The target was a phosphotransferase system EIIB component type 2/3 domain-containing protein from the Terrabacteria group.

Target sequence: MAGKMKHILLSCGSGIVTSTIARKKVEALLDEHGYKGQYEITQVPLASAPEKSRNYDFIVATSIAPTELHCPYVNGVPYLMGRGTEATDQQILKLMEE

Starting minibinder sequence: SSFEEDRRRYLRLIDDARKTAERMKKLIKSPIRKYQIDMMLYNLDMMEKLEPDNPAFLRAIARDLFLEWIDGFKNEPEVKEVYEEAVKIFSQ

In silico complex, binder last:
Amino acid sequence: MAGKMKHILLSCGSGIVTSTIARKKVEALLDEHGYKGQYEITQVPLASAPEKSRNYDFIVATSIAPTELHCPYVNGVPYLMGRGTEATDQQILKLMEE
Amino acid sequence: SSFEEDRRRYLRLIDDARKTAERMKKLIKSPIRKYQIDMMLYNLDMMEKLEPDNPAFLRAIARDLFLEWIDGFKNEPEVKEVYEEAVKIFSQ
Repeated sequence: MAGKMKHILLSCGSGIVTSTIARKKVEALLDEHGYKGQYEITQVPLASAPEKSRNYDFIVATSIAPTELHCPYVNGVPYLMGRGTEATDQQILKLMEE
Repeated sequence: SSFEEDRRRYLRLIDDARKTAERMKKLIKSPIRKYQIDMMLYNLDMMEKLEPDNPAFLRAIARDLFLEWIDGFKNEPEVKEVYEEAVKIFSQ
């Protein structure tokens, strides 16, 4: 499966606890669905996201989306809330296969 | 009960945040900025509909999220007074 590494941006500007929660939820989803070792998550401040999005496969963010993203945006707020995550899960899994 | 009191505080925070966002939307002129405020309102509506197991914890997260969302408007002169008032209210 050469060249199938997915590079994921994570932007949670709300501090360490919320960043850790969102990251762990995404990692658990991906590992449970057979993607362990097939992704890297890079956490960035939202202000850095437009520039960095050019080199990433998609972004999961809990902040308001910036105006110039160059990769797909996933709303990560459901992961912080701990409920209503099913649609977000399916969106991420679809992006992993694209 | 402590749970019900925490739940009322959570819903009040969401309601206060919604009112703040709506005030900002009326004042801001930029369509892109209005769209960003609509994203806040969408997230607040989603958060209001949750039935949290730990409303005190969820309230803390919601407060921190809202403060971060409005921080992006801190240099917008049209909403200066609303922003400054909100920071005082939600930082307590």

All structures and binding outcomes described here were predicted computationally, and none was measured.

## Round 1: N43R, L50R, L65M

When N43R, L50R and L65M were applied to the starting binder, predicted binding fell sharply. Binder N43 had hydrogen-bonded to target N75, while L50 had rested against target M81 and R83, and L65 against target L80. The variant could not be placed reliably. An arginine beside target R83 might be repelled, but no single mutation could be blamed. The starting design remained the current lead.

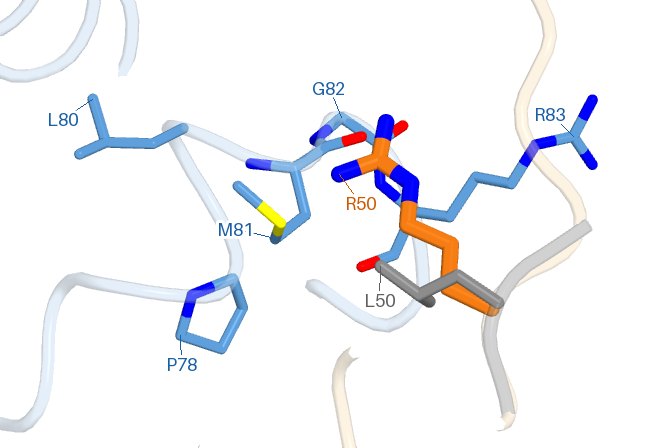
L50R laid onto the earlier design's pose, with the old side chain gray, the new one orange and target residues, including M81 and R83, blue. Each close-up shows one of several predicted models, with close polar atoms joined by dashes; some don't hold up in repeat predictions, and the text doesn't count them.

## Round 2: Y42W, D64E, L65F

Carrying Y42W, D64E and L65F, the binder formed a far weaker predicted interaction than the current lead. Binder Y42 had only grazed target N75, and D64 had lacked a steady partner, whereas L65 had sat against target L80. With no dependable arrangement to inspect, crowding by the rigid phenylalanine ring was only one possible explanation.

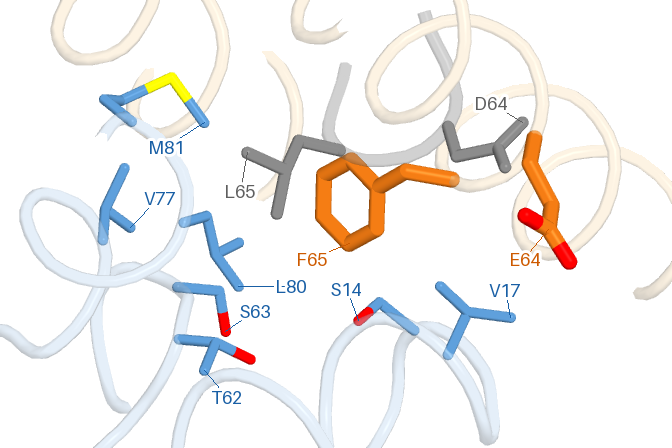
L65F and D64E, with target residues including S14, T62 and L80.

## Round 3: I32L, I61N, W69T

Together, I32L, I61N and W69T were a large loss for predicted binding. Binder I32 had touched target T67, and I61 had nestled among target T18, L80 and M81. Binder W69 had covered target S63 and I64 and hydrogen-bonded to the backbone of T62. The new complex was uncertain, but exchanging two hydrophobic side chains for smaller polar ones probably removed important packing.

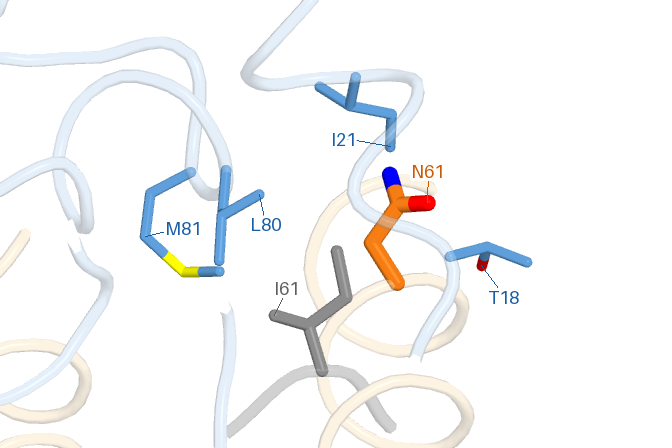
I61N beside target T18, I21, L80 and M81.

## Round 4: E68Y

Introducing E68Y into the binder greatly lowered its predicted affinity. The glutamate had lain against target G13, hydrogen-bonding to target S63 and the backbone of S14. Carboxylates suit loops that offer backbone amides and hydroxyls, so a bulky, neutral tyrosine probably fitted poorly here, although its own contacts could not be established.

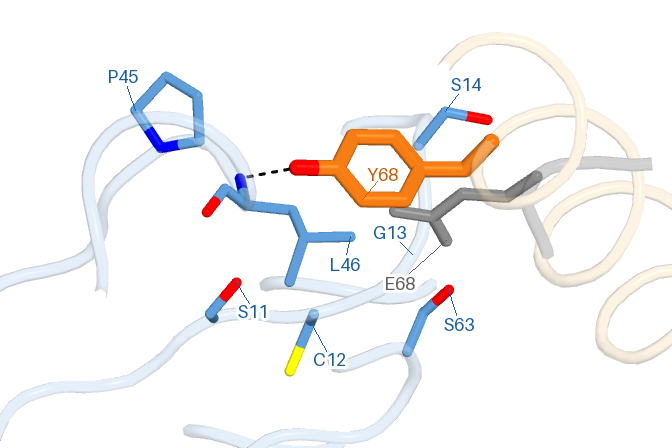
E68Y among target residues including G13, S14 and S63.

## Round 5: L50V, D64Q, E68D

When L50V, D64Q and E68D were applied, predicted binding rose substantially. Binder V50 retained the contacts with target M81 and R83, Q64 began to brush target S14, and M47 gained target V77. The shorter D68 only skimmed target C12, G13 and S14, without glutamate's hydrogen bonds.

These contacts did not readily explain so large a gain. Removing the charge at binder position 64 may have eased repulsion with the acid one helical turn away. All three mutations entered the current lead.

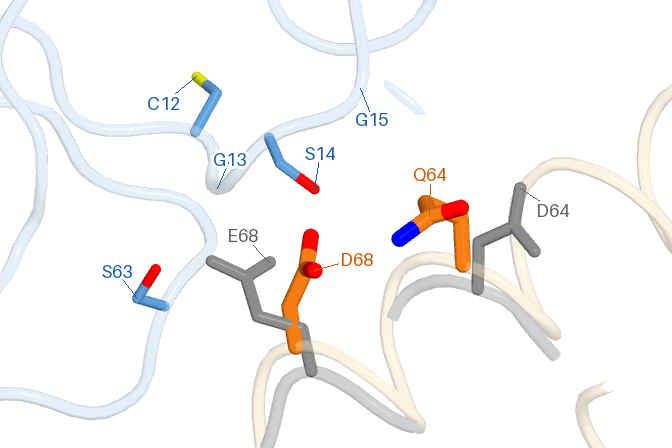
E68D and D64Q near target C12, G13, S14, G15 and S63.

## Round 6: I32L

Carrying I32L, the binder roughly matched the current lead in predicted binding. Leucine met target T67 as isoleucine had, suggesting that this spot tolerated either shape and that the other two mutations had driven the loss in round 3. I32L was not kept.

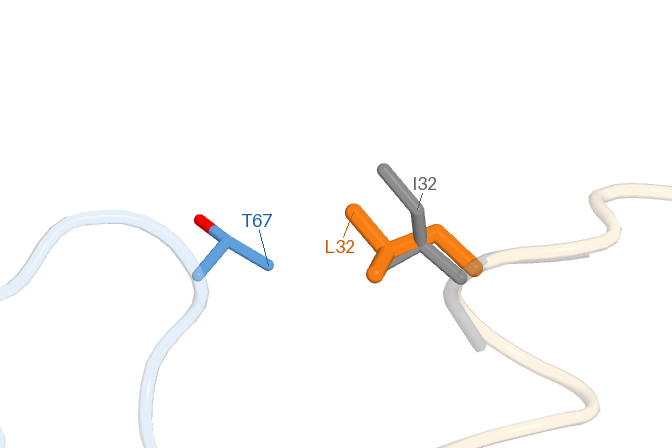
I32L next to target T67.

## Round 7: M47I

M47I was a large loss for modelled binding. Isoleucine still reached target V77 and M81, but binder Q36, M39 and M40 all lost contact with target I64. New hydrogen bonds from binder D68 to target S14 did not compensate. Replacing flexible methionine with a side chain branched near the backbone may have shifted how the binder's second helix sat.

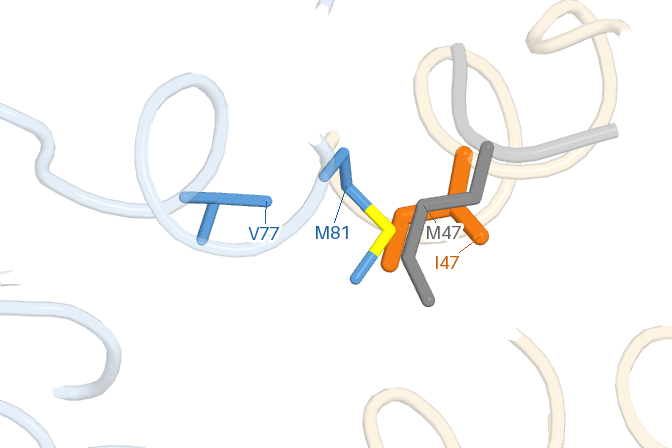
M47I against target V77 and M81.

## Round 8: R12E, I32V, M40I

Introducing R12E, I32V and M40I raised the binder's predicted affinity. Binder I40 took over methionine's contact with target I64, V32 touched target T67 more lightly, and position 12 still had no steady partner. Binder N43 lost its packing with target V77. Isoleucine may have offered target I64 a firmer hydrophobic surface, though the contacts showed no clear cause. This variant became the current lead.

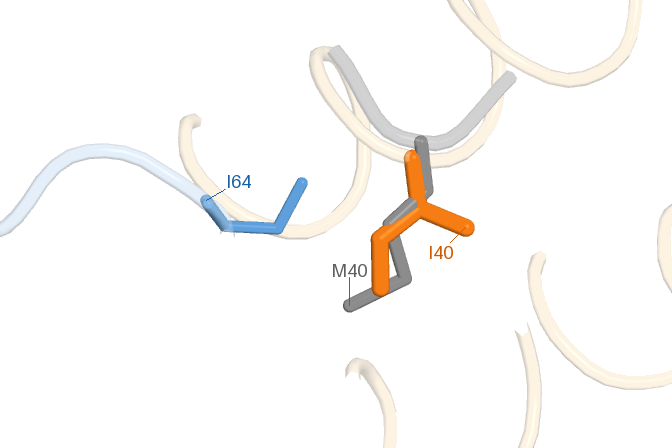
M40I beside target I64.

## Round 9: V32I, I40M, Y42E

When V32I, I40M and Y42E were applied, computed binding went down. Binder I32 regained fuller contact with target T67, M40 stayed on target I64, and E42 lost tyrosine's light touch on target N75. Contacts also appeared elsewhere, including binder M39 with target Y73, so added contacts did not guarantee improvement. Either reversion or the new charge could have been responsible.

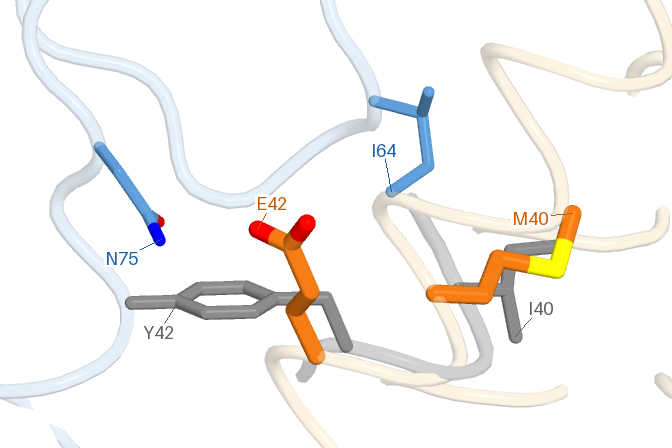
I40M and Y42E with target I64 and N75.

## Round 10: F66V

Carrying F66V, the binder formed a predicted interaction about as strong as the current lead's. Neither side chain engaged the target steadily, which probably explained the tolerance. Binder Q36 gained a hydrogen bond to the backbone of target A65, and binder N43 regained target V77, without evident benefit. The lead kept F66.

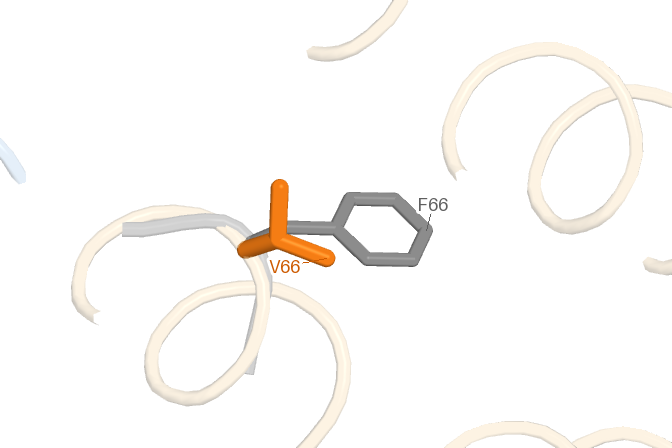
F66V, with no target residue close enough to be drawn.

## Round 11: F57K, D68E, F90L

The combination of F57K, D68E and F90L was a loss for predicted binding. Binder F57 had leaned on target I21, a hydrophobic contact that lysine did not replace. Binder E68 pressed more fully on target G13 than aspartate had, and position 90 stayed out of the interface. Losing the aromatic ring was a plausible cause, though the longer acid may also have contributed.

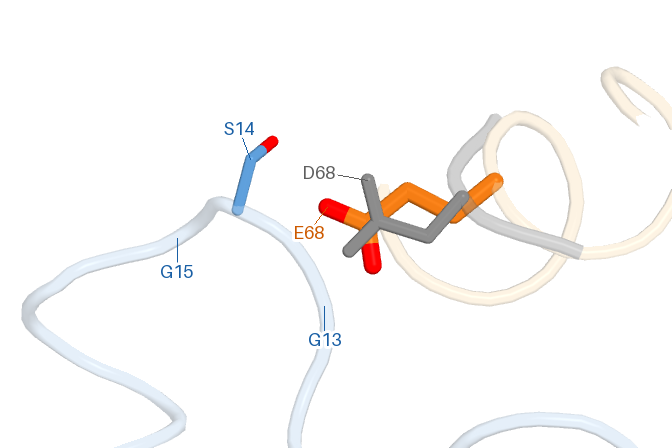
D68E beside target G13, S14 and G15.

## Round 12: Q64S

Introducing Q64S left predicted affinity about the same. Glutamine had skimmed target S14, G15 and T18, while serine grazed only G15, and binder D68 gained a hydrogen bond to target S63. Either neutral polar side chain seemed acceptable, suggesting that glutamine's reach was not essential. Q64 stayed in the lead.

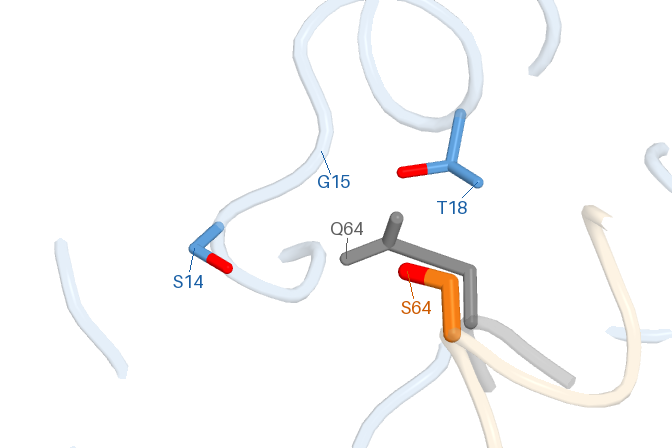
Q64S near target S14, G15 and T18.

## Round 13: A21F

When A21F was applied to the binder, predicted binding went up. Neither residue, in the first helix, made steady target contact. Elsewhere, binder Y35 settled against target A65 and T67, and binder Q36 hydrogen-bonded to the A65 backbone. Binder M39 lost target I64, and binder I61 lost target L80.

The effect was presumably indirect, with the larger ring altering the binder's own packing and thus the seating of its second helix. A21F joined the current lead.

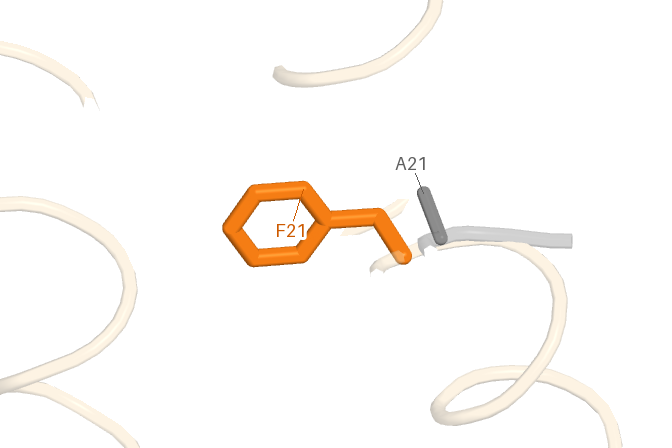
A21F, with no target residue near enough to appear.

## Round 14: Y35V, Q36N, M39Q

Carrying Y35V, Q36N and M39Q, the binder formed a much weaker modelled interaction than the current lead. Binder V35 lost tyrosine's contacts with target A65 and T67. N36 still met target I64 but lacked the hydrogen bond to A65, and Q39 traded packing against target A65 for glancing contacts with target Y73 and N75. Shorter or more polar side chains apparently held this target loop less well.

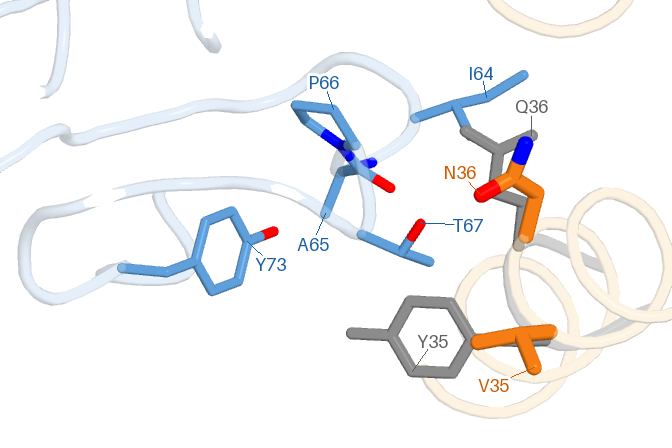
Q36N and Y35V with target I64, A65, P66, T67 and Y73.

## Round 15: M47Y, W69N, F73I

M47Y, W69N and F73I together were a large loss for computed binding. Binder M47 had contacted target V77 and M81, W69 had spanned target T62 through I64, and F73 had also met target I64. No trustworthy placement emerged. Removing two aromatic side chains may have uncovered target I64, while tyrosine may have been too rigid to replace methionine.

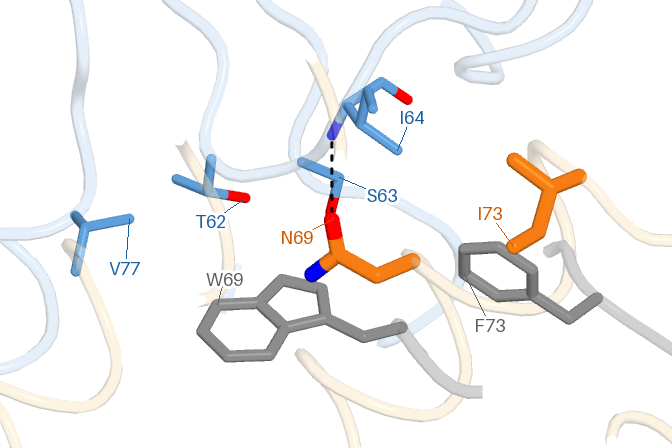
W69N and F73I near target T62, S63, I64 and V77.

## Round 16: Y10G, Q36R, E51V

Introducing Y10G, Q36R and E51V sharply lowered predicted affinity. Binder R36 formed a salt bridge with target E68 but gave up glutamine's contacts with target I64 and A65, and binder Y35 also left that loop. V51 lost the backbone hydrogen bond to target R83, and G10 lost a faint contact with target M81. Glycine may also have destabilized the first helix. The new charge pair evidently could not offset the combined changes.

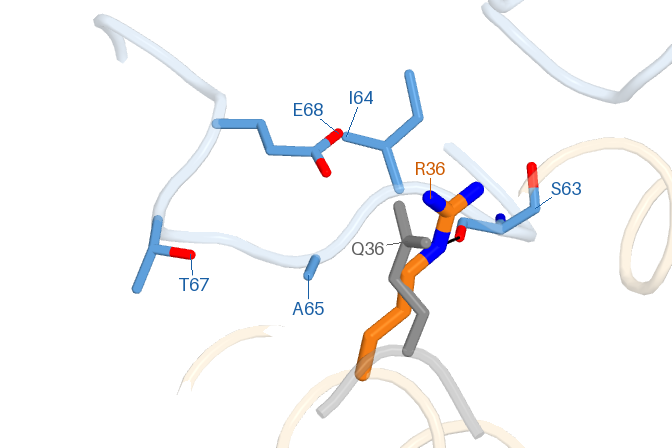
Q36R with target residues including I64, A65 and E68.

## Round 17: M46F, L65T, W69L

When M46F, L65T and W69L were applied, expected binding dropped steeply. Binder M46 had lain against target V77 and P78, and L65 against target T62 and L80. The variant's position was unresolved, but threonine offers less hydrophobic surface, and leucine cannot supply tryptophan's hydrogen bond to target T62. Every replacement of W69 had accompanied a large loss, though always alongside other mutations.

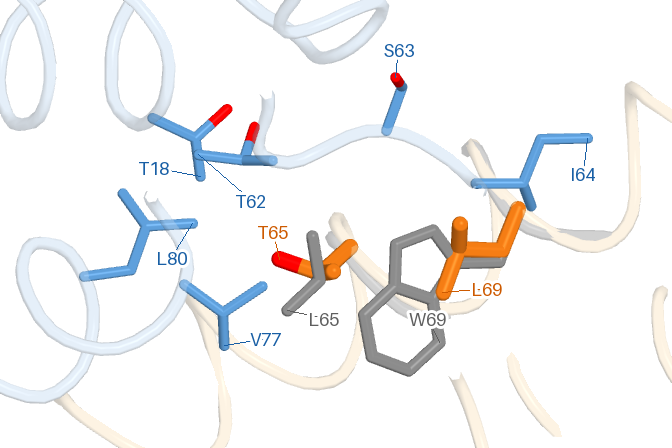
W69L and L65T laid onto the earlier design's pose, with target residues including T62, I64 and L80.

## Round 18: I40M, F66I, G72Q

Carrying I40M, F66I and G72Q, the binder formed a weaker predicted interaction than the current lead. Where glycine had only grazed target I64, binder Q72 contacted target L46 and I64 and hydrogen-bonded to the latter's backbone. Binder M40 kept target I64, and I66 had no steady partner. However, binder V32 and Y35 lost their target contacts, suggesting that the new interactions came at the expense of existing ones.

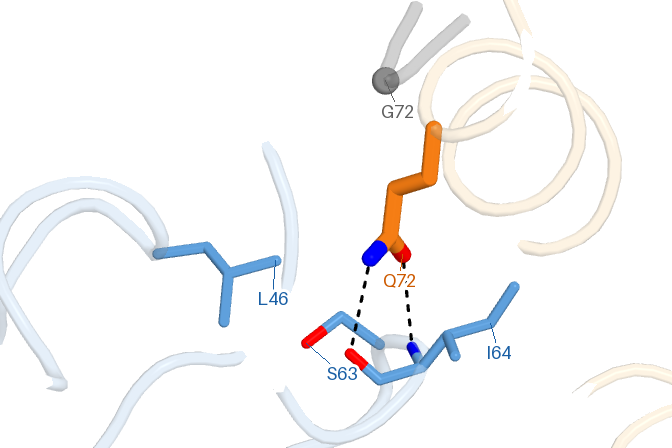
G72Q beside target L46, S63 and I64.

## Round 19: I40M, M46F, M47F

Combining I40M, M46F and M47F was a large loss for predicted binding. Binder F46 kept target P78 but lost V77, while M40 and F47 retained their predecessors' partners. Farther along the helix, binder Y35 lost target A65 and T67, and binder Q36 lost its hydrogen bond. Two rigid rings may have displaced the helix, although the reversion at position 40 could have shared the cost.

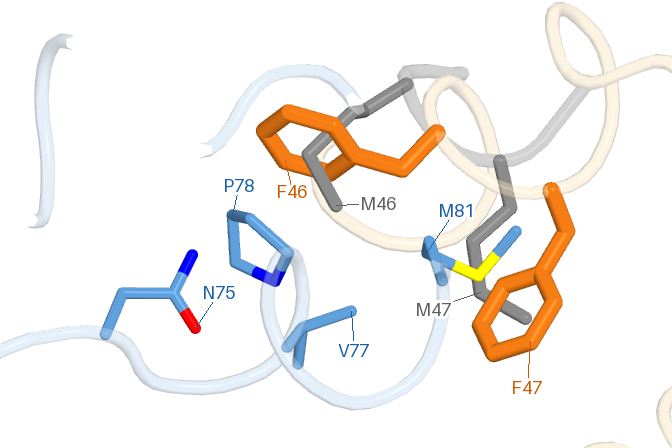
M46F and M47F with target N75, V77, P78 and M81.

## The final design

The best design came from round 13 and carried R12E, A21F, I32V, M40I, L50V, D64Q and E68D. It was predicted to bind far better than the start, with a confidently modelled interface.

Final sequence: SSFEEDRRRYLELIDDARKTFERMKKLIKSPVRKYQIDMILYNLDMMEKVEPDNPAFLRAIARQLFLDWIDGFKNEPEVKEVYEEAVKIFSQ

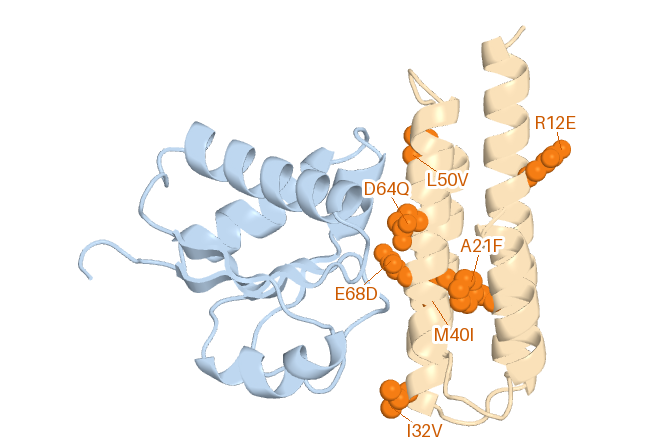
The final complex, with the target pale blue, the binder pale orange and side chains that differ from the start as orange spheres.

## What this target wanted

The predictions favored hydrophobic coverage of two target regions by the binder's second and third helices. Along the target loop from T62 to T67, they favored aromatic binder residues at Y35, W69 and F73 and nonpolar ones at V32, M39 and I40, with Q36 and W69 hydrogen-bonding to the target backbone. Around target V77, P78, L80 and M81, they favored flexible methionines at binder positions 46 and 47 and aliphatic V50, L58 and L65.

Beyond these, binder F57 and I61 covered target I21, N43 hydrogen-bonded to target N75, and E51 made a backbone hydrogen bond to target R83. Near target G13, the preferred combination included a short acid at binder position 68 and a neutral polar residue at 64. Binder F21 helped from outside the interface.

The predictions argued directly against tyrosine at binder position 68 and isoleucine at 47. Less certainly, because the mutations came in groups, they disfavored replacing W69, L65 or Q36, placing aromatic rings at 46 or 47, making 57 or 61 polar, and restoring methionine at 40.